Side-chain recognition between a minibinder and an anti-sigma factor antagonist

A protein surface that mixes hydrocarbon with charged and polar groups poses a double problem: a partner must cover the nonpolar parts while compensating the polar ones for the water they lose. Here that surface is a largely helical site on an anti-sigma factor antagonist from Thermomonosporaceae, and the partner is a 66-residue minibinder.

Target sequence: MGLALHTTRQDGRATIAARGSIDLHSSDELRSRLTELVDAGEREVVVDLTAVDFCDSSGLNVLVRAYKHARAQNATLTVTGAYGRVENVLRTTGLDRFLIGGAAGEGVGT

Starting binder sequence: SQPEARRIFRELIRMVADRALPIVKDPEEVRELKRIKGLALPGVPLTPGEIVRYAIRVIEIYVNNP

This is the structural model for those sequences.
């Protein structure tokens, strides 16, 4: 129904744990929180989707915008914990290439 | 499911392309964004491979143009 966000910071990583749905009605809150972390200088931002049961095009668009914003600031943004239909949507839209693996992943030597 | 994923893809591509078009300077990339937007319209058939390829391309253009 709605979205609850909880931010933790440890060892140069900021993690936003999301619970609920990321859609047109909640995505602006998520975008603002991600933007604030990147603008505050966080070098690594992780969106934990473990408790997210729904994400539509508005939610994905927010993740793409946050990814671009982080990259422009030489920060990384990744997602973790996606499952079920959220994982399937990330995979079938190709966003897993940008958000889960590749250069934005934990294994980048920076 | 797959029908849900197709609907989400079409909406996402149009939203990202609309954000990219005002900032992209390369005429080739502009032309490519406009073409992919047209392919993302409802009723235009797309294979799963095409969905992934076009989504990746639109996002690459968007994120690579500050």
């Amino acid at each position: 129904m709605g979205l609850a966000l909880h931010t933790t910071r440890q060892d140069g990583r900021a993690t936003i744990a999301a619970r609920g749905s990321i859609d047109l009605h909640s995505s602006d809150e998520l975008r603002s929180r991600l933007t604030e972390l990147v603008d505050a200088g966080e070098r690594e931002v992780v969106v934990d989707l473990t408790a997210v049961d729904f994400c539509d095009s508005s939610g994905l668009n927010v993740l793409v915008r946050a990814y671009k914003h982080a990259r422009a600031q030489n920060a990384t943004l990744t997602v973790t914990g996606a499952y079920g239909r959220v994982e399937n949507v990330l995979r079938t839209t190709g966003l897993d290439r940008f958000l889960i693996g590749g250069a934005a992943g934990e294994g980048v030597g920076t | 499911s797959q029908p849900e994923a197709r609907r989400i893809f079409r909406e996402l591509i149009r939203m990202v392309a609309d954000r990219a078009l005002p900032i992209v300077k390369d005429p080739e990339e502009v032309r490519e964004l406009k073409r992919i937007k047209g392919l993302a319209l409802p009723g235009v058939p797309l294979t799963p491979g095409e969905i992934v390829r076009y989504a990746i391309r639109v996002i690459e253009i968007y994120v690579n143009n500050p």

All structures and binding outcomes here come from computation, not measurement. Each candidate is compared with the parent sequence, the best design up to that point, and its mutation is carried forward only where stated. Mutations always refer to the binder.

Candidate 1. V63I enlarges a helix 3 valine that rests against target Y67 and K68. Carrying it, the modelled complex appears less stable than that of the parent sequence. No reliable pose emerges for this variant, so contacts cannot explain the loss.

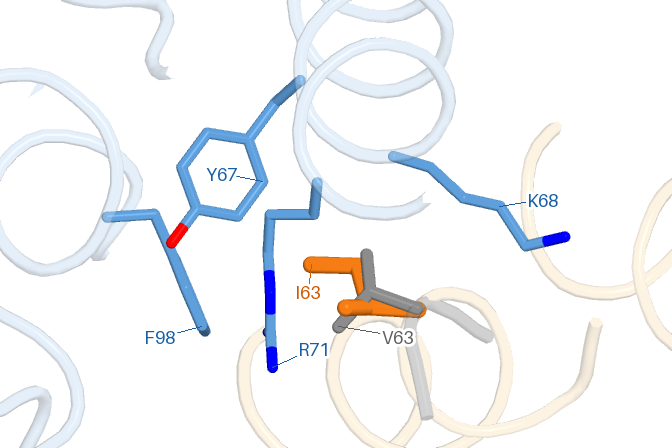
V63I beside target Y67, K68, R71 and F98, with the old side chain gray, the new one orange and target residues blue. Only one of the repeated predictions is pictured each time, with dashes for its possible hydrogen bonds; the text counts only contacts that most of the models share.

Candidate 2. E60D shortens a helix 3 glutamate lying against target F98. This variant is predicted to bind about as well as the parent sequence. The aspartate only grazes F98, suggesting that the original contact contributes little.

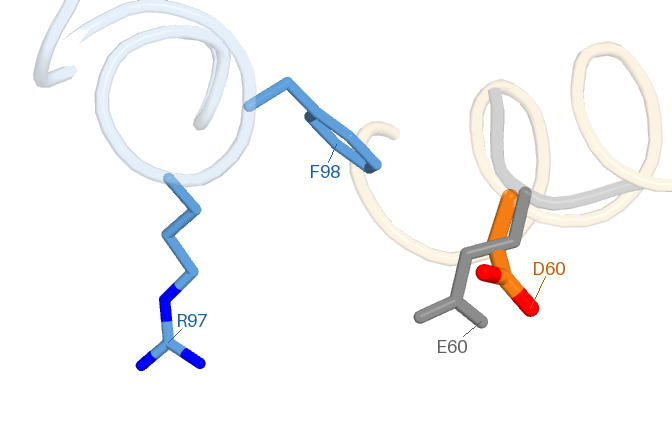
E60D with target R97 and F98.

Candidate 3. R19D reverses the charge of a helix 1 arginine pressed against the similarly charged target R65. Predicted affinity comes out far ahead, and the mutation enters the parent sequence. The aspartate forms a salt bridge with R65 and a hydrogen bond to target N61. Elsewhere, binder F9 meets target T92 and T93, and binder A55 meets T93. Replacing repulsion with attraction is the likely main cause.

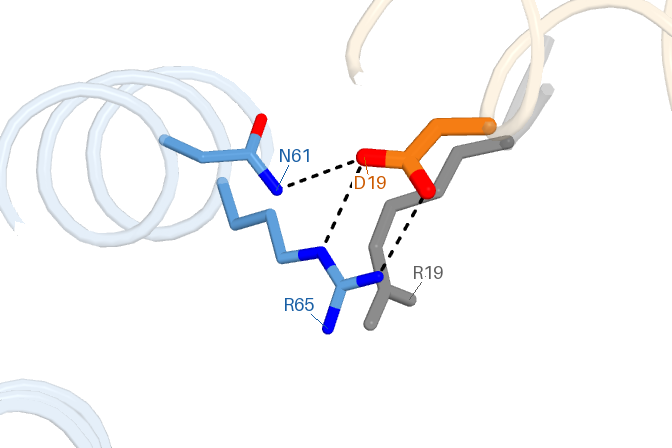
R19D with target N61 and R65.

Candidate 4. E11Y replaces a helix 1 glutamate that hydrogen-bonds to target S57. Compared with the parent sequence, the binder shows a large loss of computed affinity. Tyrosine touches S57 without that bond, while binder I8 and A55 lose contact with target D56 and T93, respectively. A ring seems a poor substitute for a carboxylate paired with the serine.

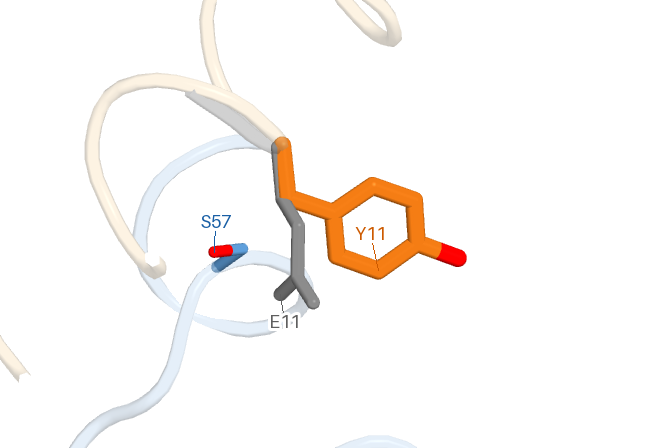
E11Y with target S57.

Candidate 5. A5Q lengthens a helix 1 alanine that has no consistent target contact in the current parent sequence. The binder's predicted hold is essentially unchanged. Glutamine merely brushes target V89, apparently finding no partner for its amide.

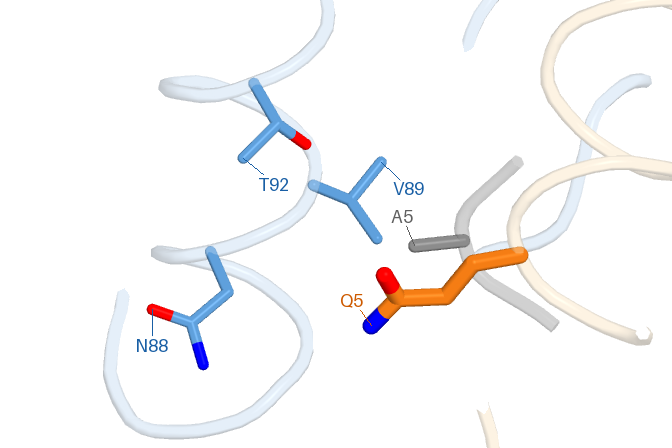
A5Q with target N88, V89 and T92.

Candidate 6. I59W puts an indole in helix 3, where isoleucine nestles among target V64, L95 and F98. The modelled complex appears far less stable. Tryptophan keeps L95 and F98 and hydrogen-bonds to the backbone of target T93, but gives up V64, which binder V16 now touches. Binder A55 also leaves T93. The ring is probably too bulky to fit without disturbing its neighbors.

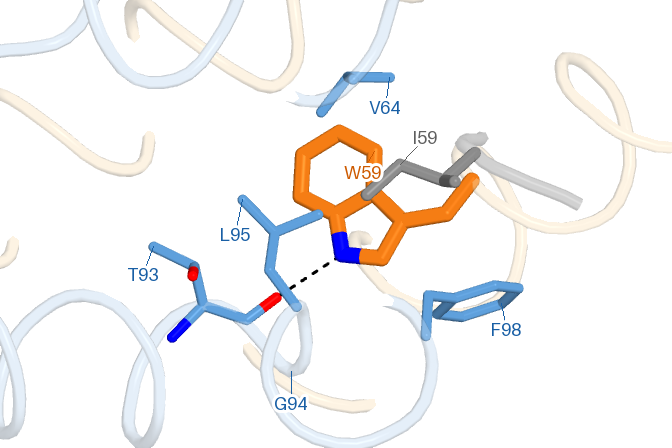
I59W with target V64, T93, L95 and F98.

Candidate 7. D19Y replaces the helix 1 aspartate paired with target N61 and R65. This variant is predicted to bind far worse. Tyrosine lies against both residues and hydrogen-bonds to R65, but the salt bridge is gone, which points to negative charge as the valuable feature here.

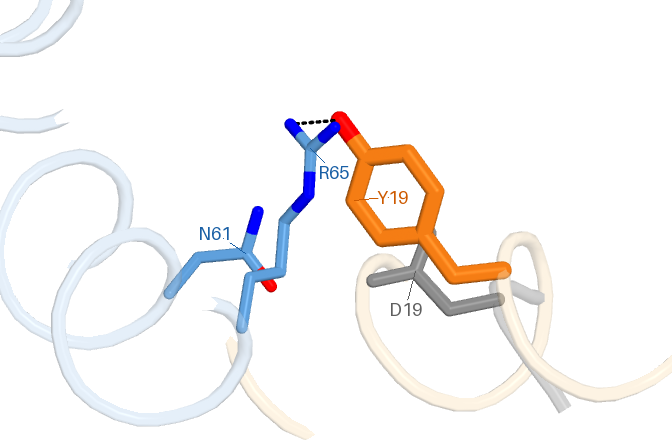
D19Y with target N61 and R65.

Candidate 8. P66Y changes the binder's last residue, a loop proline in marginal contact with target K68. Computed affinity comes out behind that of the parent sequence. Tyrosine reaches target A72, and binder M15 gains target S58. However, binder Y62 loses its backbone hydrogen bond to K68 and binder A55 parts from target T93, losses that may outweigh the gains.

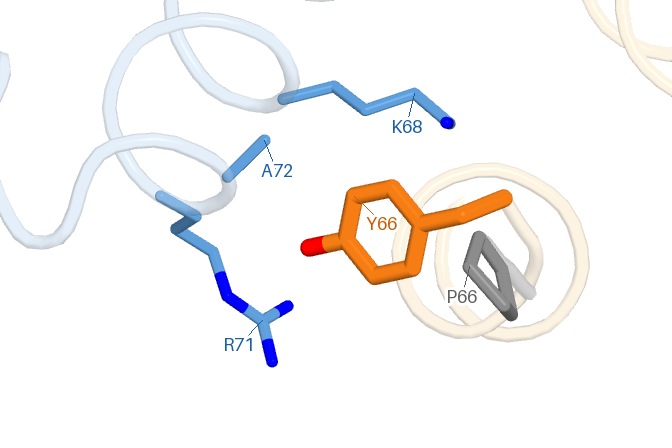
P66Y with target K68, R71 and A72.

Candidate 9. I8T places a smaller, more polar residue in helix 1, where isoleucine contacts target D56, S57 and V89. The binder shows a loss of predicted affinity. Threonine retains D56 and S57 but no longer reaches V89, so the cost plausibly lies in lost nonpolar packing.

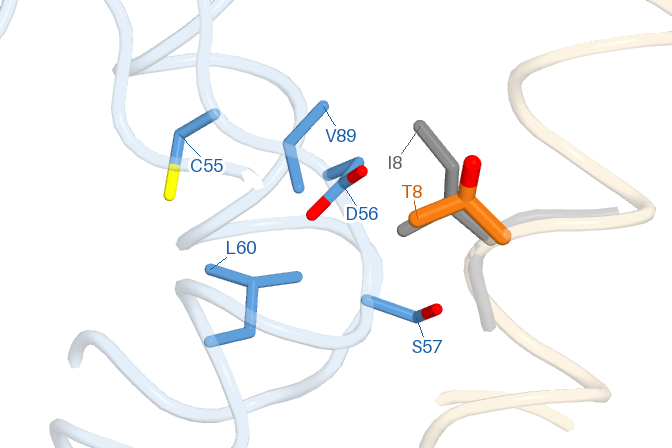
I8T with target D56, S57, L60 and V89.

Candidate 10. V52K substitutes a long, charged chain for a helix 3 valine that touches target T92. The binder's modelled hold tightens, and the mutation joins R19D in the parent sequence. Lysine preserves the T92 contact and adds a hydrogen bond to the backbone of target R91, the probable source of the gain.

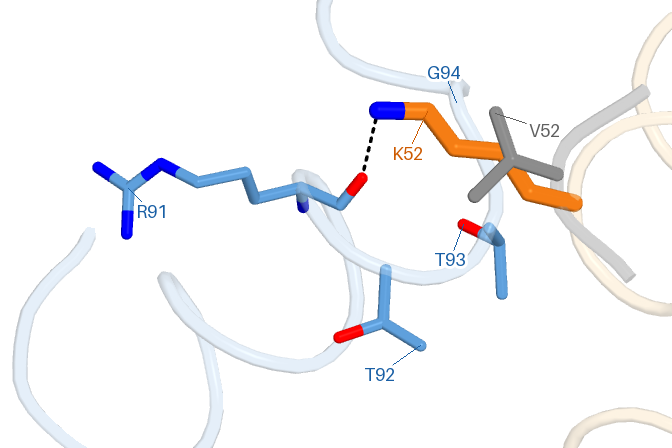
V52K with target R91, T92, T93 and G94.

Candidate 11. K52R exchanges that lysine, which engages target R91 and T92, for arginine. The computed complex appears about as stable as before. Arginine keeps the backbone bond, trades T92 for target G94 and forms a salt bridge with target D96. The added ion pair may only repay the cost of desolvating it.

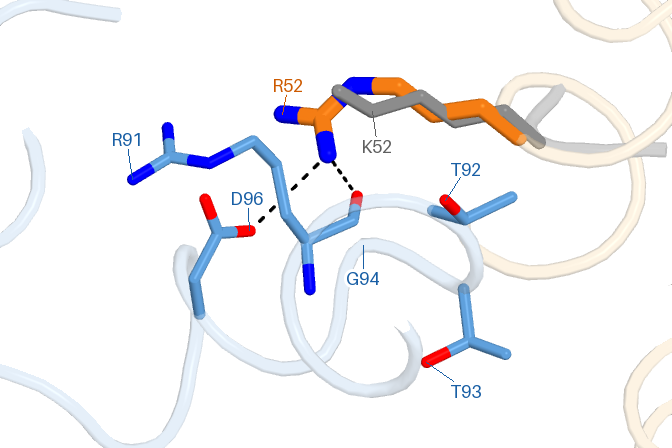
K52R with target R91, T92, G94 and D96.

Candidate 12. Y62D replaces a helix 3 tyrosine that lies across target V64, R65 and K68 and makes a backbone hydrogen bond to K68. This variant is expected to bind worse. Aspartate keeps that bond and forms salt bridges with R65 and K68, but loses the packing against V64 and R65. Among other shifts, binder F9 leaves target V89 and binder K52 leaves target T92. The new ion pairs perhaps fail to cover both desolvation and lost packing.

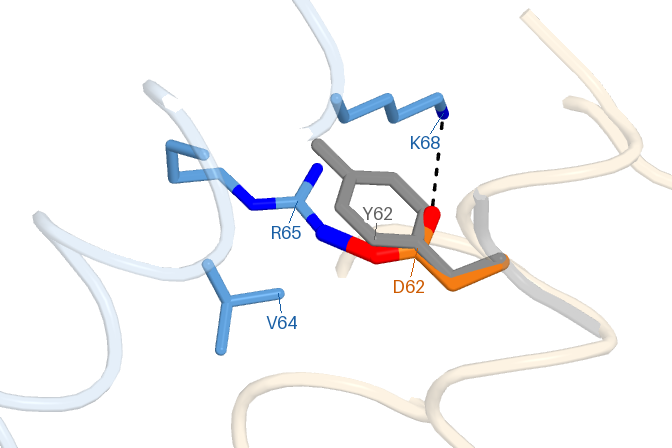
Y62D with target V64, R65 and K68.

Candidate 13. F9A removes a helix 1 ring that contacts target V89, T92 and T93. Predicted affinity comes out far ahead, and the parent sequence takes on this mutation too. Alanine scarcely reaches the two threonines, but binder A5 now meets T92 and binder I8 meets target F54, although binder K52 loses T92. The ring may have kept helix 1 from seating closely.

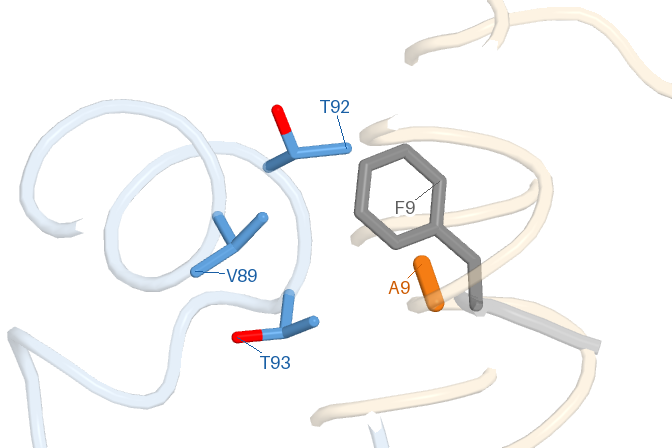
F9A with target V89, T92 and T93.

Candidate 14. R6Q neutralizes a helix 1 arginine that only skims target T92. The binder shows no appreciable change in computed affinity. Glutamine is just as peripheral, which probably explains the tolerance; a new contact between binder L12 and target L95 brings no evident benefit.

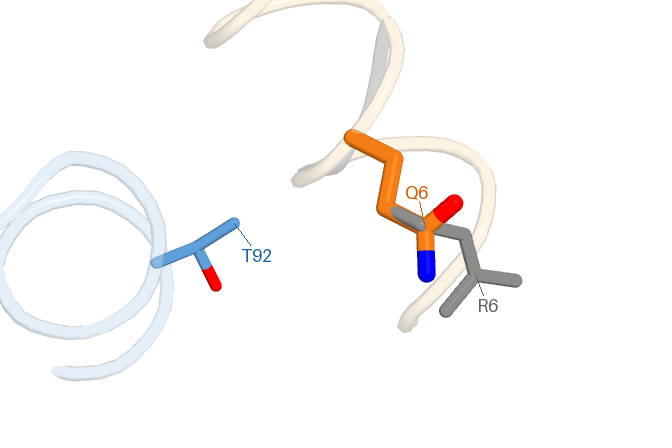
R6Q with target T92.

Candidate 15. K52Q removes the charge from the helix 3 lysine, which now touches target G94 while bonding to the R91 backbone. The predicted hold stays about the same. Glutamine maintains both interactions and regains target T92. Hydrogen-bond donation at sufficient reach, common to lysine, arginine and glutamine, seems to matter more than charge.

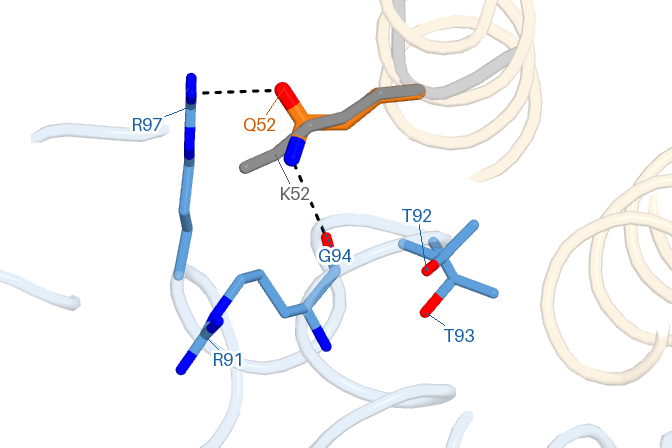
K52Q with target R91, T92 and G94.

Candidate 16. I59A trims the helix 3 isoleucine lodged against target V64, L95 and F98. The modelled complex appears about as stable as that of the parent sequence. Alanine retains only F98, while binder L12 picks up L95, possibly in compensation. The position seems to tolerate empty space better than the bulk of tryptophan.

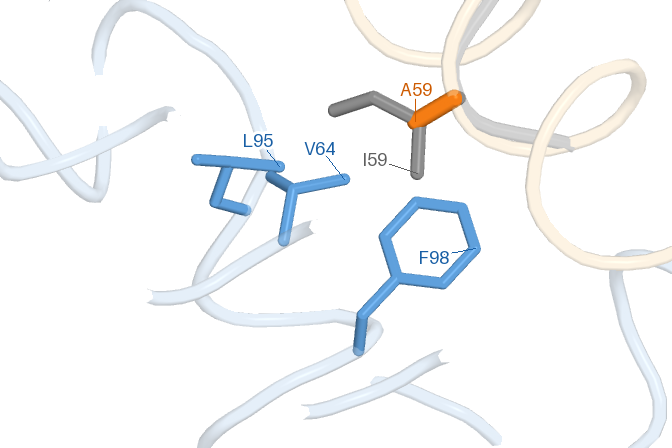
I59A with target V64, L95 and F98.

Candidate 17. Y62F removes the hydroxyl from the helix 3 ring covering target V64, R65 and K68. This variant is predicted to bind about equally well. Phenylalanine reproduces the packing and the backbone hydrogen bond, so the hydroxyl looks dispensable.

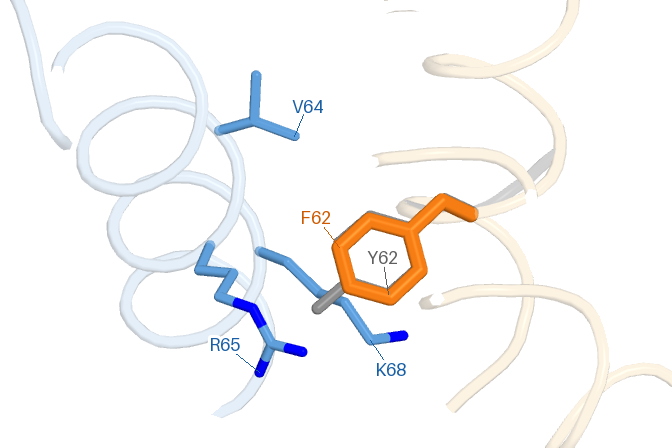
Y62F with target V64, R65 and K68.

Candidate 18. Y62Q replaces that same ring over target V64, R65 and K68 with a neutral amide. Computed affinity comes out roughly even. Glutamine contacts only K68, keeping the backbone bond and adding another hydrogen bond, while binder M15 gains target S58. The ring is thus replaceable, perhaps because glutamine offsets lost packing at a smaller desolvation cost than aspartate.

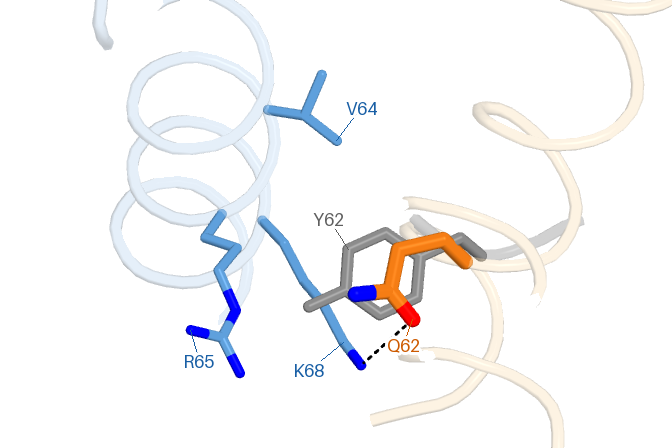
Y62Q with target V64, R65 and K68.

Candidate 19. I8K introduces a charge in helix 1, where isoleucine now touches target F54, D56, S57 and V89. The binder shows essentially no change in predicted affinity. Lysine keeps D56 and V89 and hydrogen-bonds to the backbone of target C55, while binder E11 and L12 add packing against target S57 and L95, respectively. Its long hydrocarbon stem probably supplies the reach that threonine lacks.

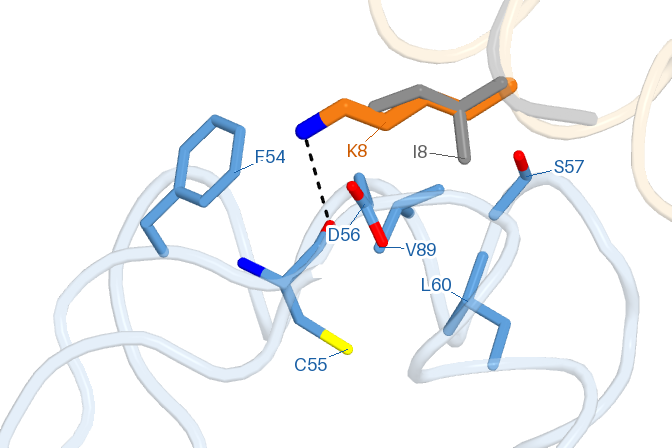
I8K with target F54, C55, D56, S57 and V89.

The best design overall is candidate 13, F9A+R19D+V52K, which is predicted to bind far better than the starting sequence.

Final binder sequence: SQPEARRIARELIRMVADDALPIVKDPEEVRELKRIKGLALPGVPLTPGEIKRYAIRVIEIYVNNP

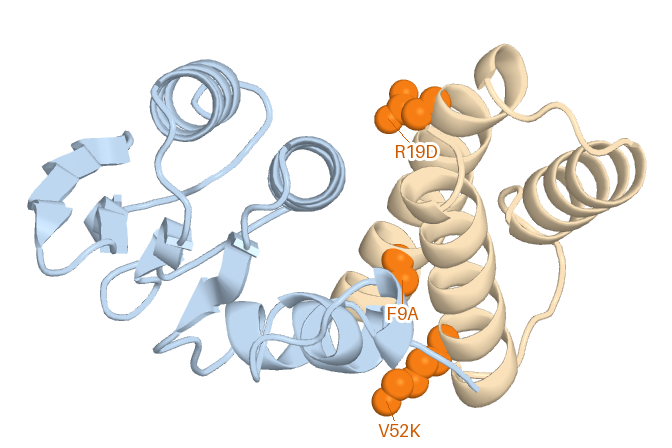
The final complex, with the target pale blue, the binder pale orange and the side chains that differ from the start as orange spheres.

The predictions favor a binder that combines well-placed polar partners with modest bulk. On helix 1, they favor aspartate at position 19 facing target N61 and R65, glutamate at 11 bonded to target S57, a small residue at 9 opposite target T92 and T93, and a chain at 8 long enough to reach target V89. Binder L12, M15, V16, A55 and I56 supply further nonpolar contact across helices 1 and 3, although no candidate tests them.

On helix 3, the predictions favor a long hydrogen-bond donor at 52 for the backbone of target R91, isoleucine or alanine at 59 beside target F98, and an aromatic ring or glutamine at 62 against target K68. Binder positions 5, 6 and 60 tolerate the substitutions tried. The choices to avoid, on these predictions, are arginine at 19, large rings at 9, 11, 19 and 59, threonine at 8, aspartate at 62, isoleucine at 63 and tyrosine at 66. An added salt bridge does not by itself raise computed affinity; the one that accompanies a large gain also removes a repulsion.